Engineer: Which surface of the target, an ester cyclase, does this nanobody cover?

The target sequence is MRRGDFNKKNVDALGDFLAEDIVDHNPPPNVEPGIAGIKVMFREFFAAFPDMSVQVDDLIAEGDKVVMRVTTTGTHQGDFMGIAATGKKVSFGEIHILRIADGKMAEHWGVEDQMGMMQQLGVIPS

The starting binder is QVQLVESGGGLVQAGGSLRLSCTASGYFFLFSRLAWYRQAPGKERELVAAIKYSGTTNYADSVKGRFTISRDNTKNTVSLQMDSLKPEDTAVYYCNARLPVWSPGSAYEFWGQGTQVTVSS

A model of the two together, with the target as the first chain:
Amino acid sequence: MRRGDFNKKNVDALGDFLAEDIVDHNPPPNVEPGIAGIKVMFREFFAAFPDMSVQVDDLIAEGDKVVMRVTTTGTHQGDFMGIAATGKKVSFGEIHILRIADGKMAEHWGVEDQMGMMQQLGVIPS
Amino acid sequence: QVQLVESGGGLVQAGGSLRLSCTASGYFFLFSRLAWYRQAPGKERELVAAIKYSGTTNYADSVKGRFTISRDNTKNTVSLQMDSLKPEDTAVYYCNARLPVWSPGSAYEFWGQGTQVTVSS
């Protein structure tokens, strides 16, 4: 079973929740804007962490904005940003702000505890 | 904080009708999908009907033609009109709402407390 086929099916369904003109204010490097770039980003993450799980720890809504504080967990089982699979488990926090229009995500701002993740992978010192 | 409150359950004779209502205490336009689920004693919770923000509906085969889901944006409500009720429809009915999250294959779900529907023969 190829890892990409399973993750592709989940990522393709994400388009049902993204506005056609979505703006991501914090895109990863080297992806095209909009839905296509967001799908590439998630495909690459799922390929590296096929057991990825997201737990919503907090949800705050005001006006047309939703803020989610989440904990993401996974096991590093594929290439990620040039780092070969380490087999190590990660657990790190993220905060995402979404503007919602017509039941779809229209804008995104996000930050992740990237230093904590890299320390857990053993790529930088704790 | 979003809360979902169901009403309209009760006891009805077979062939009768009930209308369930679910009111959301938050912003209704945030939800991509509203739904009704049901659970009979000793059985798994099952989807009965869903309505997307677009107005697209989906029904379980067992209720098609008898049940109608609708949403009223001015009252922040979702309703389930249940006609031609059968004893097999006896269950606790739950209101469900989905909010998109920044993760594929995931949605944040809100559940109501449930309302009992009992259909006597």

Analyst: A largely hydrophobic surface of helices and strands, edged by polar loops. The binder's CDR3 dominates, with W102 among target residues including M41, F42 and H108. Numbering is sequential along each chain, not an antibody scheme. All structures and binding outcomes here are computed predictions, not measurements.

Engineer: What comes of L to Y at position 30 and S to N at 32 in CDR1, with G to F at 105 in CDR3?

Analyst: A predicted gain, making this the working design. Y30 extends beyond target I100 to A61, D64 and V66, and hydrogen-bonds to the G63 backbone. N32 adds hydrogen bonds to the target backbone at D16 and G103, while F105 reaches target F6, K9, F46 and V54. Any of them could contribute.

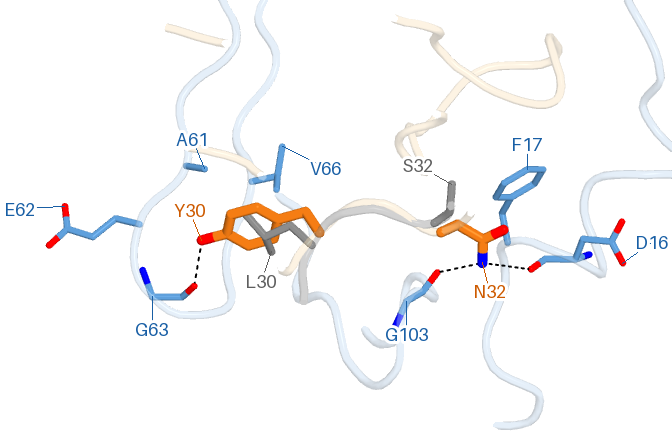
L to Y at 30 and S to N at 32 near target F17, G63 and G103, with old side chains gray, new ones orange and target residues blue. These views use one predicted model apiece and draw its polar contacts as dashes; a bond that most other predictions lack is treated as absent in the text.

Engineer: And W to K at 102 with Y to K at 108, in CDR3?

Analyst: A large predicted loss, with no reliable placement of the binder. W102 normally fills a mostly nonpolar pocket and hydrogen-bonds to target H108, while Y108 covers target F6 and V56. Charged lysines probably suit such surroundings poorly.

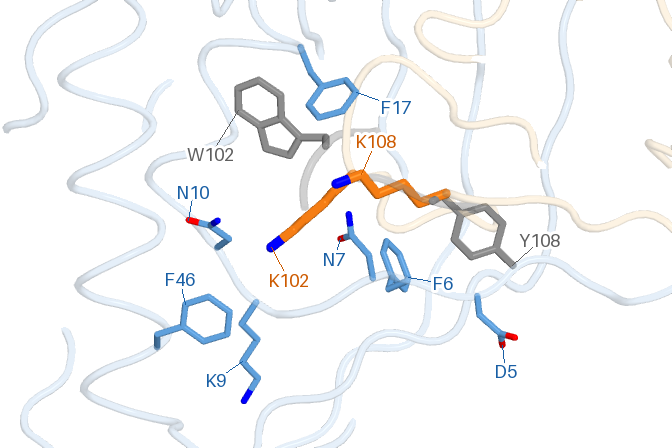
W to K at 102 and Y to K at 108, overlaid on the earlier design's pose, near target F6, F17 and F46.

Engineer: What about Y to I at 53 in CDR2, with F to I at 110 in CDR3?

Analyst: The predicted effect is negative. I53 still meets target D102 and G103, but I110 gives up the ring's contacts with target G4 and L59, perhaps through shorter reach. N32 also loses its bond to target G103.

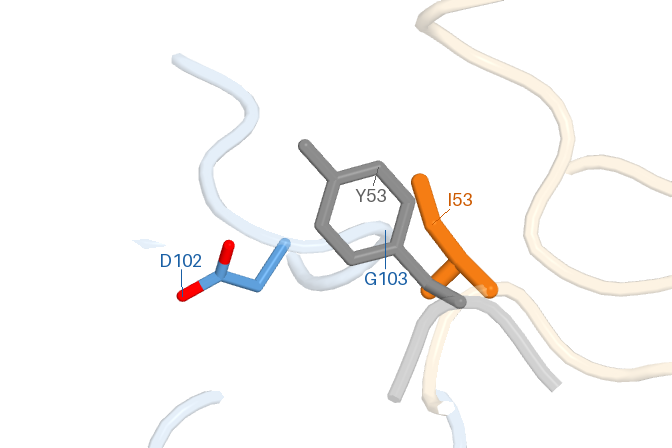
Y to I at 53, beside target D102 and G103.

Engineer: Suppose we combine Y to F at 30, Y to N at 53 and W to V at 102?

Analyst: The predicted loss is large, and the binding geometry becomes uncertain. Valine probably leaves much of the tryptophan's pocket empty, though Y30's hydrogen-bonding hydroxyl and Y53's ring disappear too.

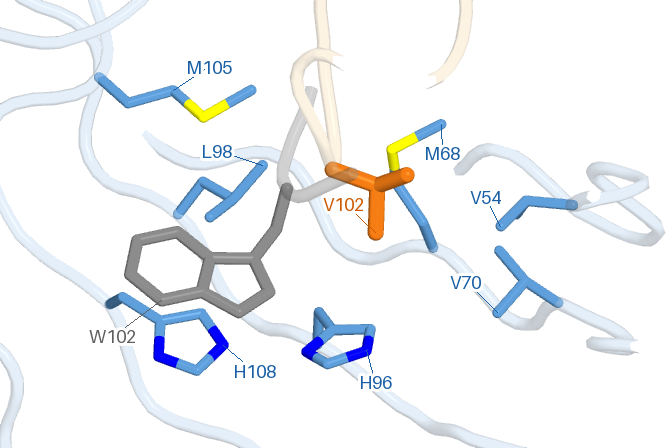
W to V at 102, with target M68, H96 and H108.

Engineer: How about Y to L at 30, V to S at 101 and F to G at 105?

Analyst: Strongly negative in the prediction, with no trustworthy pose. Two substitutions restore starting residues, while serine replaces the CDR3 valine touching target F6 and M68. Stripping nonpolar surface from both loops may explain it.

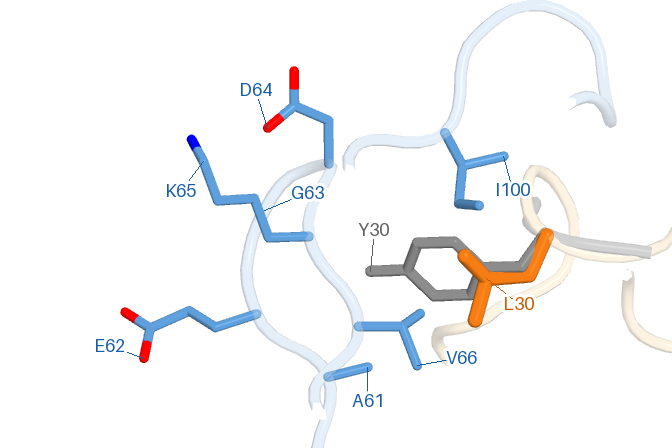
Y to L at 30, near target A61, G63 and V66.

Engineer: And N to S at 32, with A to P at 107 in CDR3?

Analyst: A predicted loss. Serine keeps neither of N32's hydrogen bonds. Proline still touches target F17 but lacks a backbone NH, which may explain why the backbone bond to target N7 disappears.

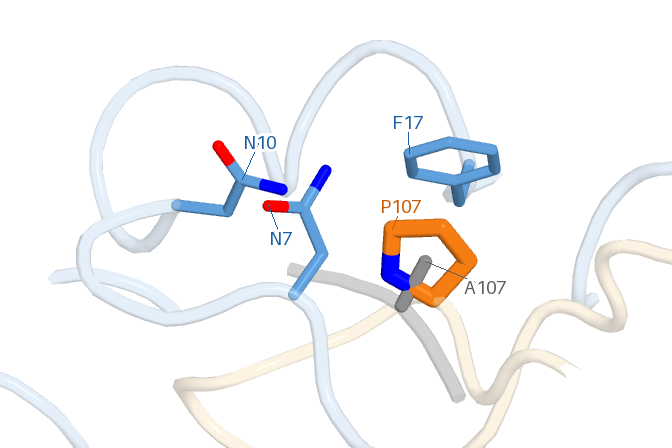
A to P at 107, near target N7, N10 and F17.

Engineer: Within CDR3, what about P to R at 104, Y to F at 108 and F to S at 110?

Analyst: The predicted effect is heavily negative, leaving no dependable pose. P104 ordinarily rests against target F42 and M52, so arginine may bring unwelcome charge and flexibility. Y108's hydroxyl and F110's ring also go, so the cause is unresolved.

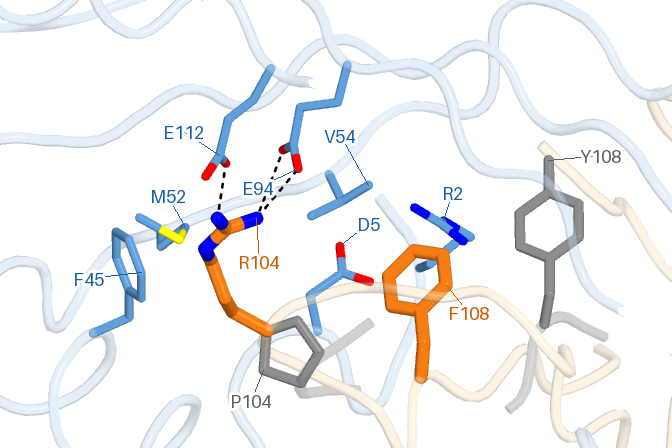
P to R at 104 and Y to F at 108, near target D5, F45 and M52.

Engineer: What follows from N to V at 32 with A to T at 107?

Analyst: A loss is predicted. V32 still meets target F17, but its side chain cannot hydrogen-bond. T107 loses alanine's hold on target N7 and F17, and the binder shifts, trading contacts elsewhere.

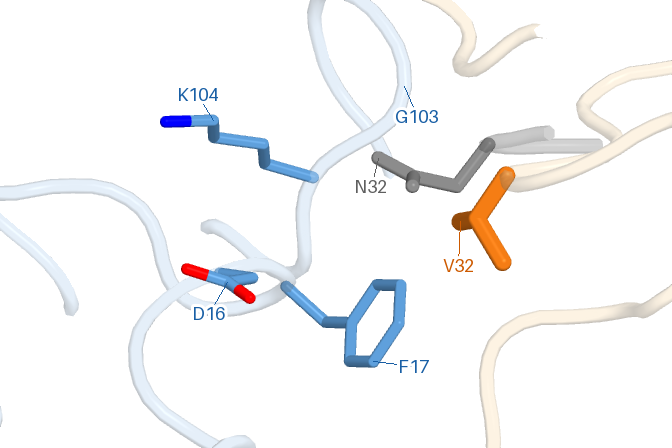
N to V at 32, beside target D16, F17 and G103.

Engineer: And N to D at 32, L to P at 99 and Y to F at 108?

Analyst: A large predicted loss, without a credible pose. Aspartate cannot donate hydrogen bonds as asparagine does, and proline may distort CDR3 where L99 meets target L59. The bond from position 108 to target G4 could also suffer.

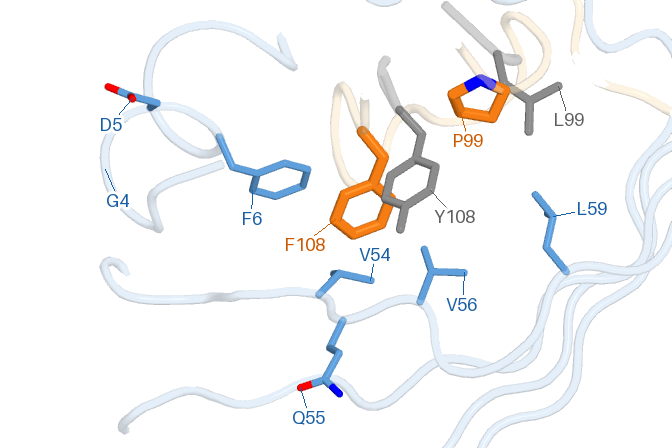
L to P at 99 and Y to F at 108, near target F6, V56 and L59.

Engineer: How does L to S at 99 with F to I at 105 fare?

Analyst: Its predicted effect is negative. Small, polar serine lets go of target L59, and I105 moves from target F6, K9 and F46 toward M52 and S53. Over in CDR1, Y30 loses its bond to target G63.

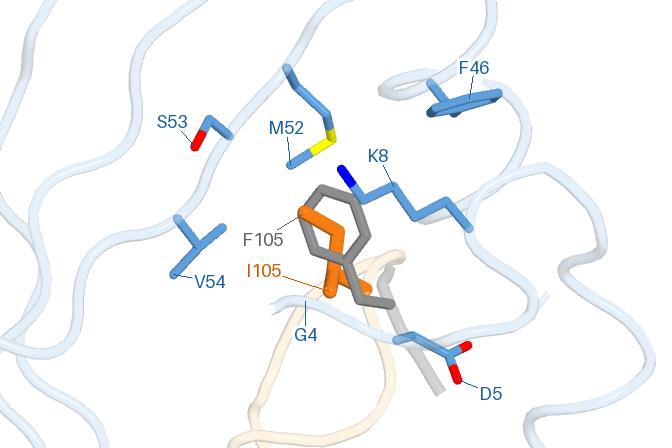
F to I at 105, near target M52, S53 and V54.

Engineer: In CDR1, what about F to Y at 29, Y to F at 30 and N to E at 32?

Analyst: That gives a predicted loss. Position 29 has little contact either way. F30 and E32 still touch the target, but their predecessors' hydrogen bonds to its backbone vanish, which plausibly matters.

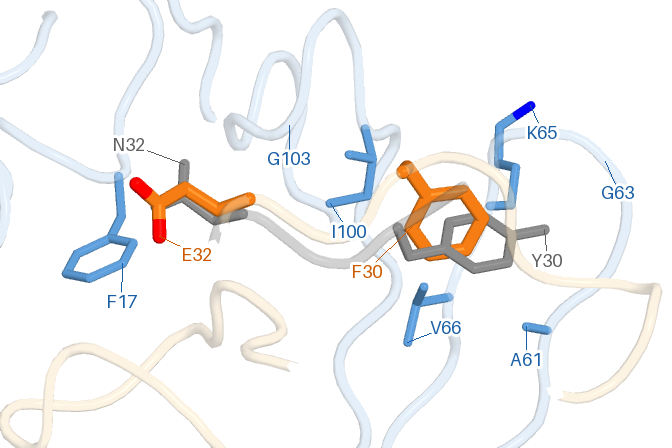
Y to F at 30 and N to E at 32, near target F17, G63 and G103.

Engineer: And L to V at 99 alone?

Analyst: The predicted effect is negative. Valine only grazes target L59, which leucine contacts fully. Both are hydrophobic, so reach probably matters here.

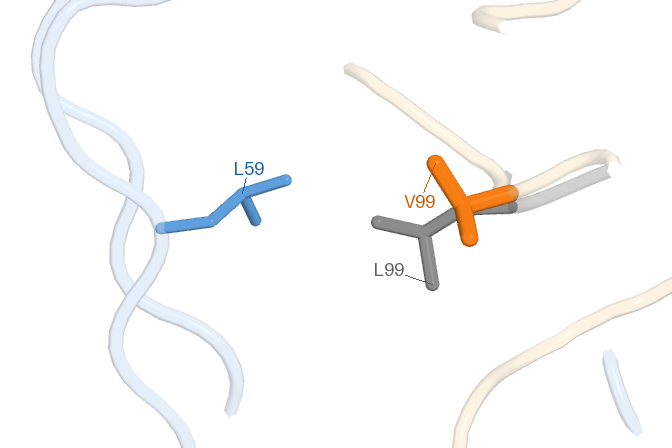
L to V at 99, facing target L59.

Engineer: What about S to G at 106 with Y to M at 108, in CDR3?

Analyst: The predicted effect is positive, and this becomes the working design. Methionine retains target G4, F6 and V56, and glycine brushes target L14, F17 and M105. Hydrogen bonds to target G4, N7 and D16 go, while contacts with target R3, K8 and F17 appear elsewhere. Added flexibility may let the loop settle better.

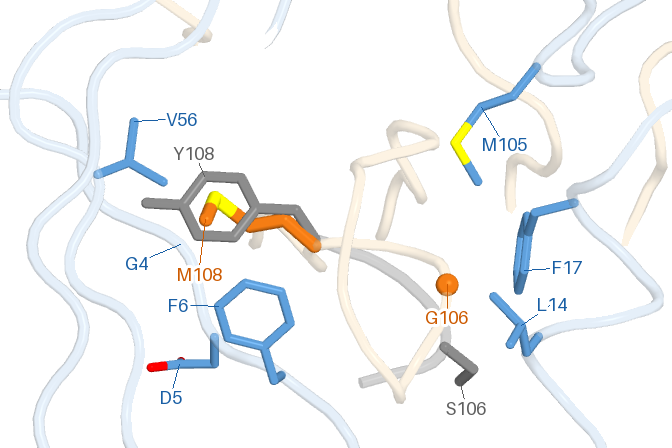
S to G at 106 and Y to M at 108, near target F6, F17 and V56.

Engineer: And R to L at 98, at the base of CDR3?

Analyst: A predicted gain, which carries forward. Both side chains contact target F17, and some contacts elsewhere disappear, so contacts alone don't explain it. An uncharged residue may be easier to bury beside that ring.

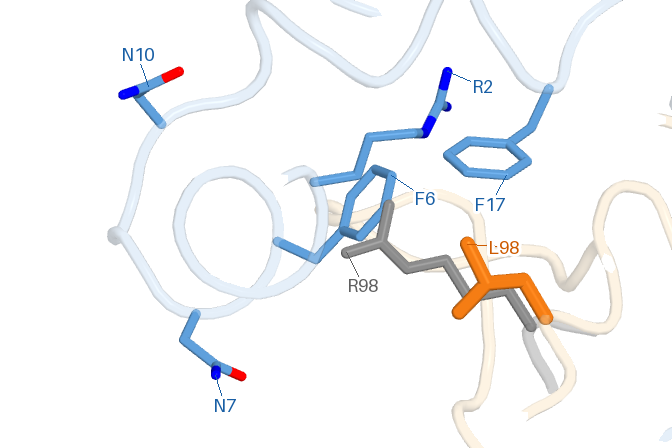
R to L at 98, near target F6, N10 and F17.

Engineer: What happens with Y to F at 30 and G to L at 106?

Analyst: A predicted loss, although L106 reaches target A13, L14, F17 and F42. F30 keeps its neighbours but forfeits the bond to target G63. That, or reduced loop flexibility, may outweigh the added contact.

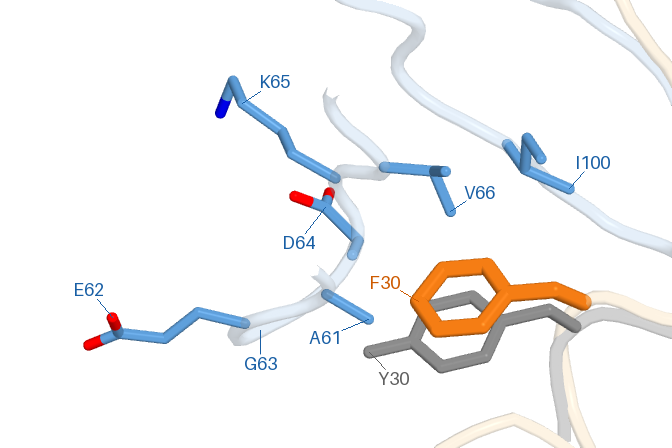
Y to F at 30, beside target A61, G63 and V66.

Engineer: And V to F at 101 with F to S at 105?

Analyst: The predicted effect is about neutral, so the working design stays. F101 keeps target M68 and adds V56 and F6, while S105 trades F6 for a hydrogen bond to the target's D5 backbone. One ring may be standing in for the other.

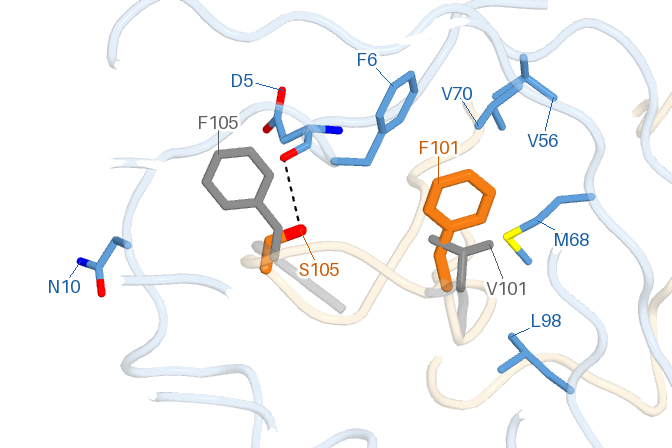
V to F at 101 and F to S at 105, near target D5, F6 and M68.

Engineer: Which design is best overall?

Analyst: The variant carrying Y30, N32, L98, F105, G106 and M108, a large predicted gain over the start with a confidently modelled interface.

Its sequence is QVQLVESGGGLVQAGGSLRLSCTASGYFFYFNRLAWYRQAPGKERELVAAIKYSGTTNYADSVKGRFTISRDNTKNTVSLQMDSLKPEDTAVYYCNALLPVWSPFGAMEFWGQGTQVTVSS

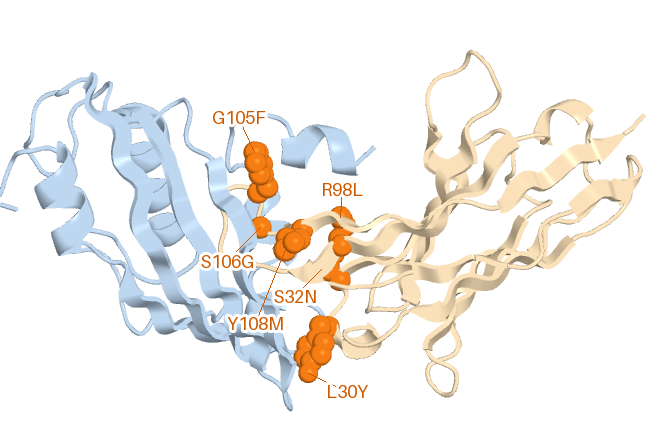
The final complex, with the target pale blue, the binder pale orange and side chains differing from the start as orange spheres.

Engineer: So what does this target want from a binder?

Analyst: The predictions favor a hydrophobic CDR3: W102 in the pocket by target F42 and H108, P104 nearby, and nonpolar side chains at 101, 105 and 108 facing target M68, F6 and V56. Leucine suits 98, beside target F17, and 99, where it reaches target L59. Position 106 does well as glycine and 107 as alanine. In CDR1, they favor Y30 and N32, which hydrogen-bond to the target's loop backbone.

They argue against shortening L99, removing those CDR1 bonds, replacing W102, or adding charge or new prolines to CDR3's contact face. Only the single substitutions at 98 and 99 are isolated; the other preferences are inferred from combinations.